# Mutating a minibinder against a bacterial cytidylyltransferase

The target is bacterial 2-C-methyl-D-erythritol 4-phosphate cytidylyltransferase.

Target sequence: MSKVYGLILASGTGERAGFPVPKQFIKVAGKTILEYSLDAFERSDKVDEIITIIHPEFKDLTEKIIKNKYKKVTKVLKGGRIRQESSYRGIYAIDDEHSFVLIHDGVRPFISQKIIDNCIDALKYYDAVAVAIPSVDTLIEINDSKFICHIPDRRSIMRVQTPQAFKLGIIKKAHNLALIDKEVEFTDDCSLVLKYKCAEVYVVNGEERNIKITYPEDLLMFEKFLEEKGMGSKE

Starting binder sequence: RRPPRLTRRQRRRKRLQLTKQREFIAEWFAELLEEGEGADPDDVRAAQGALADWLRELEDFLQAPPASDDDEQ

All structures and binding outcomes here are computed predictions, and none has been measured.

Mutant 1. The starting design is the first reference, and the mutation is Leu16 to Lys, in the binder's first helix. The leucine rests against the target's Ile180. The mutation is predicted to be strongly affinity-reducing. No reliable bound arrangement emerges, probably because a charged side chain makes a poor partner for isoleucine's hydrocarbon surface.

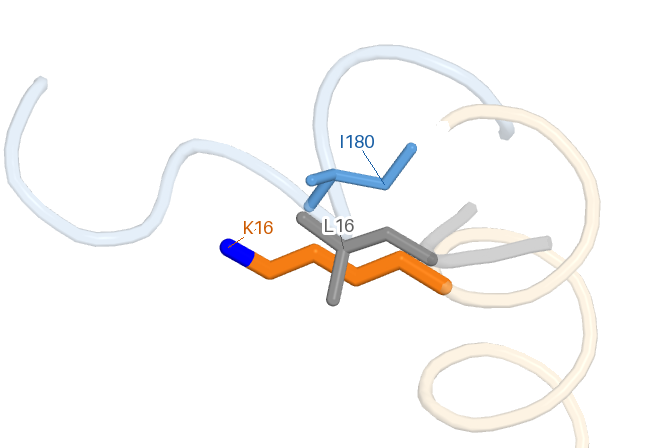
Leu16 to Lys beside target Ile180, with the old side chain gray, the new one orange and target residues blue. The close-ups each come from a single predicted structure, whose polar contacts are dashed; the text follows the consensus of the predictions, so the two can differ.

Mutant 2. This combines Phe24 to Val, Glu31 to Lys and Arg56 to Glu. In the first helix, Phe24 lies against target Glu85, Tyr88 and Leu179, while Glu31 forms a salt bridge with target Arg89. Arg56, in the second helix, has no steady partner. Relative to the reference, predicted binding deteriorates. The complex is too uncertain to read, but valine may underfill the phenylalanine's site, and lysine may repel Arg89.

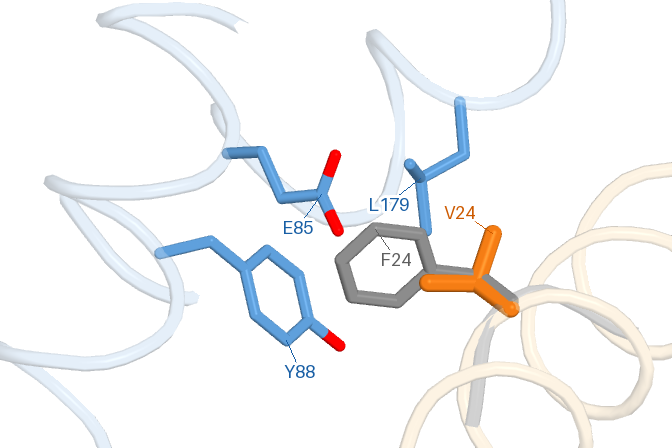
Phe24 to Val, overlaid on the reference pose, with target Glu85, Tyr88 and Leu179.

Mutant 3. Asp43 to Val alters a second-helix residue that pairs with the target's Lys59, touches its Leu77 and Lys78, and hydrogen-bonds to the Lys78 backbone. The computed binding outlook is strongly negative. The binder cannot be placed with confidence, plausibly because valine supplies neither the charge nor the hydrogen-bond acceptor that this lysine-rich patch suits.

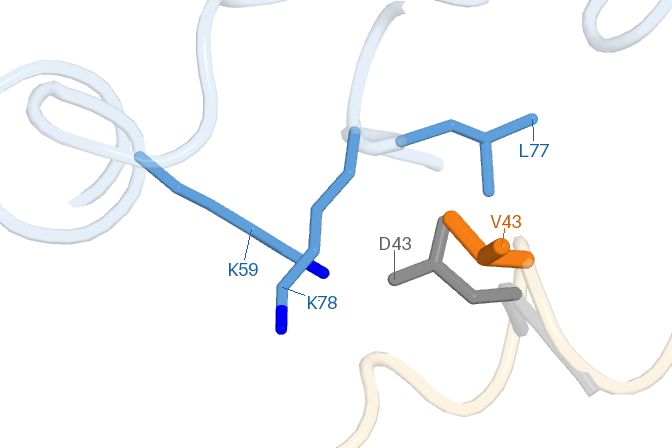
Asp43 to Val, overlaid on the reference pose, with target Lys59, Leu77 and Lys78.

Mutant 4. The mutations are Arg5 to Pro, Gly49 to Asn and Asp70 to Glu. Gly49, in the second helix, only grazes target Tyr92, and the other two sit in loops without steady target contacts. Modelled binding to the target is greatly improved. Asn49 lies against Tyr92 and hydrogen-bonds to its backbone and to target Asp95, while the loop positions remain unengaged. The new amide is the likeliest cause, although it is not tested alone. All three mutations enter the reference.

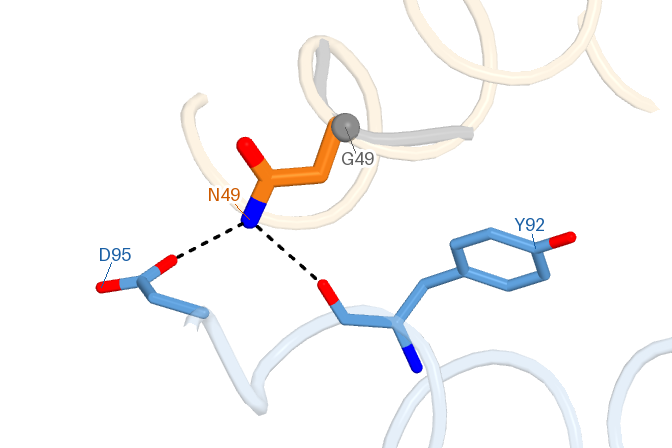
Gly49 to Asn with target Tyr92 and Asp95.

Mutant 5. Glu57 to Gln removes a charge from the second helix, where the glutamate just brushes target Asn176. The prediction marks this as sharply affinity-reducing. No dependable complex results, and so faint an original contact does not explain the loss.

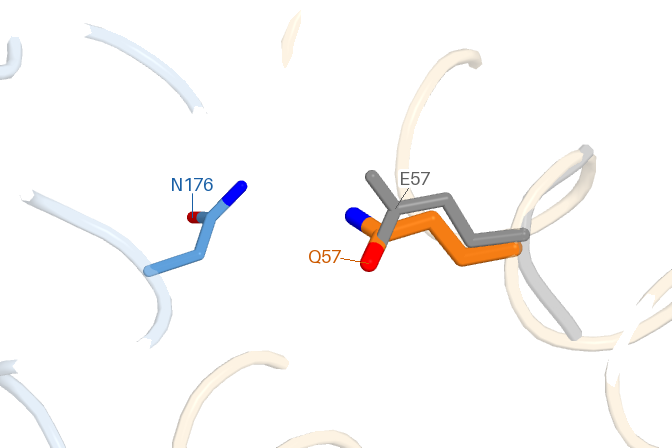
Glu57 to Gln with target Asn176.

Mutant 6. Trp28 to Gln replaces a first-helix ring system that leans on target Tyr88 and Arg89. Against the reference, computed binding deteriorates greatly. The binder's position becomes uncertain. Tryptophan offers a broad, flat face to both aromatic and arginine side chains, which the smaller, polar glutamine presumably cannot match.

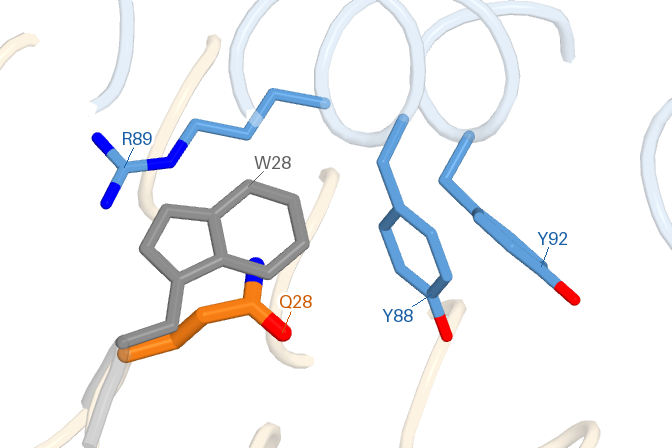
Trp28 to Gln, overlaid on the reference pose, with target Tyr88, Arg89 and Tyr92.

Mutant 7. Glu31 to Ile exchanges the first helix's salt bridge to target Arg89 for a nonpolar side chain. The predicted binding outlook is positive. Ile31 only skims Arg89, so new contacts do not account for the gain. An exposed salt bridge can be worth little, and removing the acid may ease repulsion from target Glu85, its neighbor in the starting design. Ile31 joins the reference.

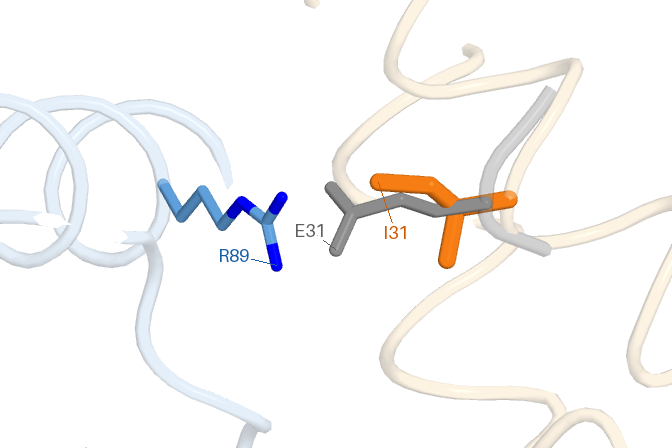
Glu31 to Ile with target Arg89.

Mutant 8. Asp42 to Ala shortens a second-helix side chain that touches target Lys75. Binding is predicted to be roughly preserved. Alanine keeps that contact, suggesting that it does not depend on the carboxylate. The reference retains Asp42.

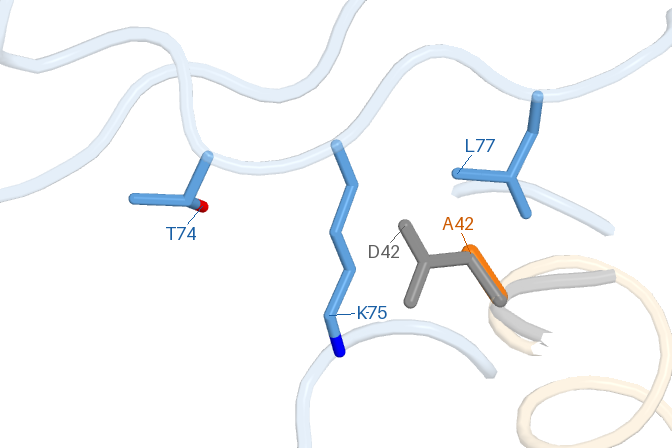
Asp42 to Ala with target Thr74, Lys75 and Leu77.

Mutant 9. Glu27 to Phe places a ring on the first helix, where the glutamate hardly reaches target Arg81. The mutation is computed to be strongly affinity-reducing. There is no trustworthy complex to inspect, but a bulky hydrophobic group may fit poorly at this charged edge.

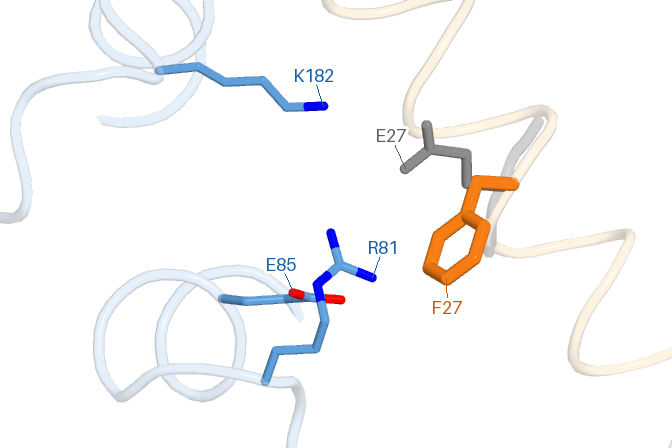
Glu27 to Phe, overlaid on the reference pose, with target Arg81, Glu85 and Lys182.

Mutant 10. Phe24 to Tyr comes with Ile25 to Val and Arg56 to Ser. Phe24 sits among target Glu85, Tyr88 and Leu179, Ile25 lightly contacts Tyr88, and Arg56 now forms a salt bridge with target Glu97. Relative to the reference, predicted binding falls steeply. No clear binding mode remains. A crowded tyrosine hydroxyl, reduced packing by valine or the missing salt bridge could each contribute.

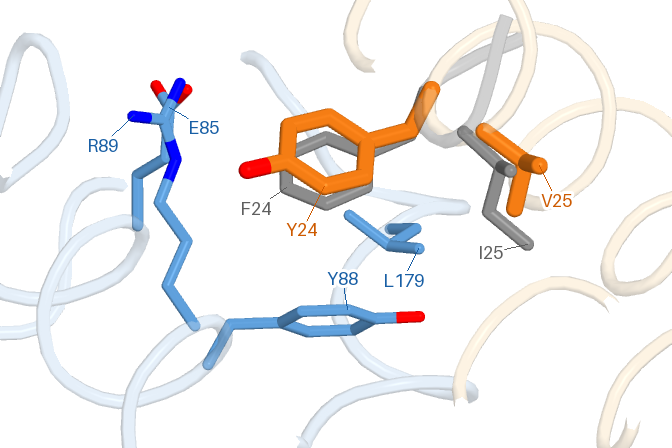
Phe24 to Tyr and Ile25 to Val, overlaid on the reference pose, with target Glu85, Tyr88, Arg89 and Leu179.

Mutant 11. Arg45 to Pro changes a second-helix residue in marginal contact with target Asp95. The modelled binding outlook is negative. Pro45 has no steady partner, and binder Arg56 loses its bridge to target Glu97. Binder Asp42 gains contact with target Leu77 and a hydrogen bond to the target's Val76 backbone, but approaches its like-charged Glu63. These scattered shifts suggest that proline, lacking a backbone NH, distorts the helix.

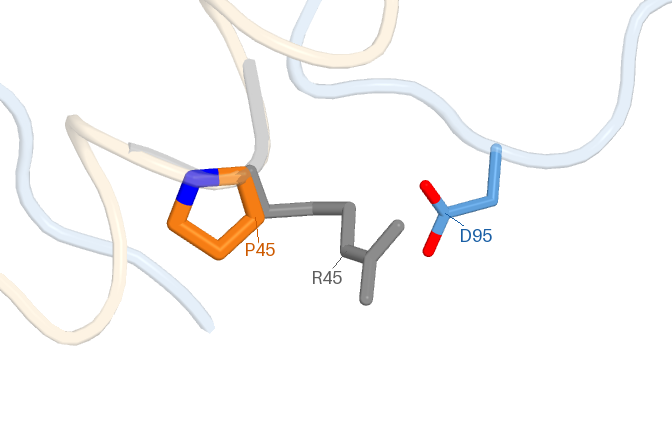
Arg45 to Pro with target Asp95.

Mutant 12. The mutations are Phe24 to Asp, Trp28 to Ile and Asp43 to Lys. Both aromatic residues contact target Tyr88, and Asp43 pairs with target Lys59. Predicted binding to the target is severely impaired. The binder finds no convincing placement. Asp24 would face target Glu85 and Lys43 would face Lys59, both like-charge pairings, while isoleucine offers less surface than tryptophan. Their shares of the loss cannot be separated.

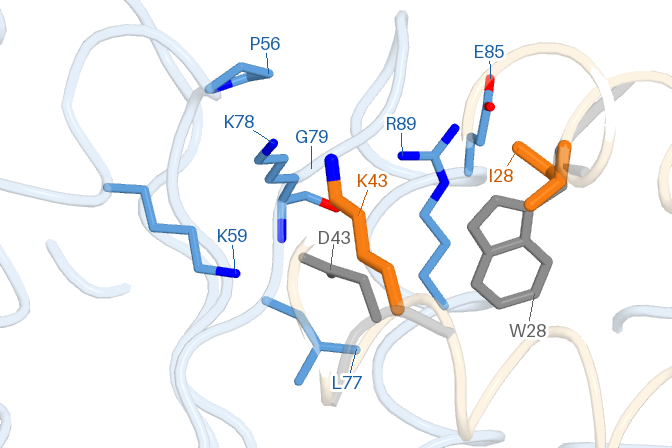
Asp43 to Lys and Trp28 to Ile, overlaid on the reference pose, with target residues including Lys59, Lys78, Glu85 and Arg89.

Mutant 13. Ala50 to Asp adds a carboxylate where the second helix meets target Tyr92. The expected effect is strongly affinity-reducing. The bound arrangement is unresolved, possibly because aspartate crowds the tyrosine ring and must shed water without a compensating partner.

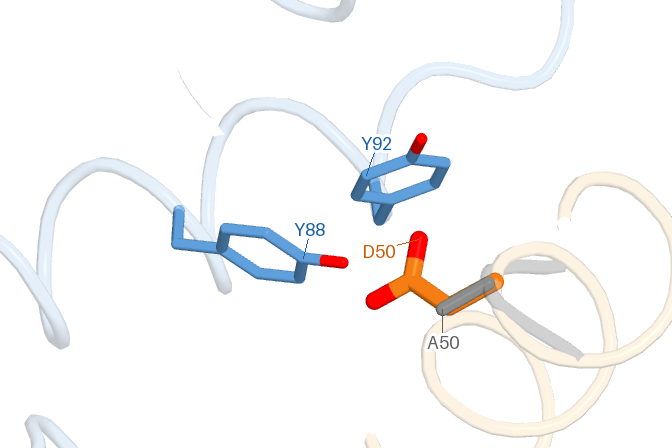
Ala50 to Asp, overlaid on the reference pose, with target Tyr88 and Tyr92.

Mutant 14. Glu57 to Gln is tried again, now in a reference carrying Ile31, with the glutamate still brushing target Asn176. Relative to this reference, computed binding improves. Gln57 makes equally faint contact, but binder Gln21 gains a hydrogen bond to target Tyr88, perhaps through a small repositioning. Only position 31 distinguishes this from mutant 5, so the reversal may reflect sequence context or variability in the prediction. Gln57 is carried forward.

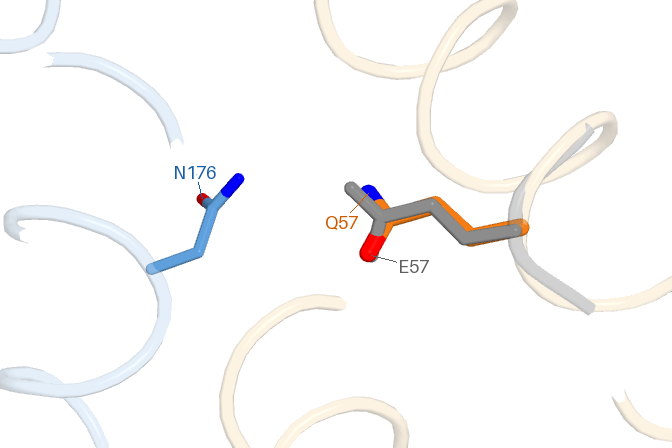
Glu57 to Gln beside target Asn176.

Mutant 15. This combines Leu16 to Met, Ile31 to Leu and Gln57 to His. Leu16 rests on target Ile180, while Ile31 and Gln57 graze target Arg89 and Asn176, respectively. The predicted binding outlook is negative. Met16 and Leu31 keep their predecessors' contacts, whereas His57 has no steady partner. These small differences do not single out a cause.

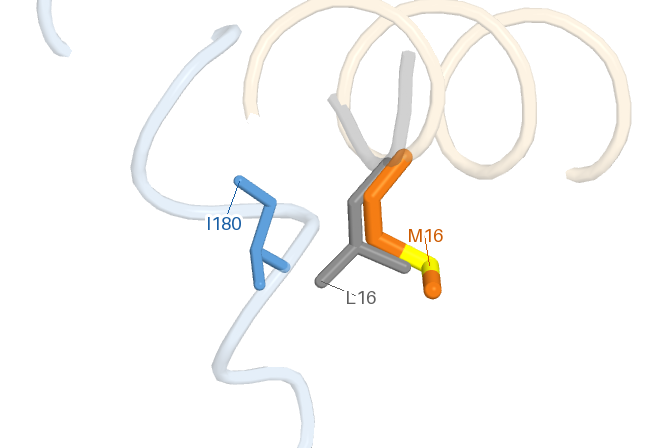
Leu16 to Met with target Ile180.

The best design overall is mutant 14, predicted to bind far better than the start. It carries Arg5 to Pro, Glu31 to Ile, Gly49 to Asn, Glu57 to Gln and Asp70 to Glu.

Final binder sequence: RRPPPLTRRQRRRKRLQLTKQREFIAEWFAILLEEGEGADPDDVRAAQNALADWLRQLEDFLQAPPASDEDEQ

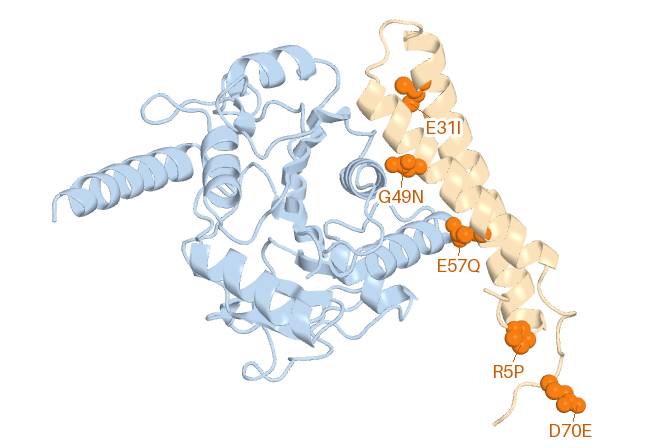
The whole final complex, with the target pale blue, the binder pale orange and side chains that differ from the start as orange spheres.

On the binder's first helix, the predictions favor a hydrophobic Leu16 against target Ile180, and aromatic Phe24 and Trp28 across the target's Glu85, Tyr88, Arg89 and Leu179. Binder Gln17, Lys20 and Gln21 extend this face, though none is varied. Position 31 does better with isoleucine than with glutamate.

On the second helix, they favor an acidic Asp43 beside target Lys59 and Lys78, a small Ala50 against target Tyr92, and probably a hydrogen-bonding Asn49 reaching Tyr92 and target Asp95. Position 42 tolerates alanine, and Gln57 helps only in the design carrying Ile31. The predictions argue against lysine at 16, aspartate at 50, phenylalanine at 27, proline at 45, and replacing Trp28, Asp43 or, less certainly, Phe24, which is never mutated alone.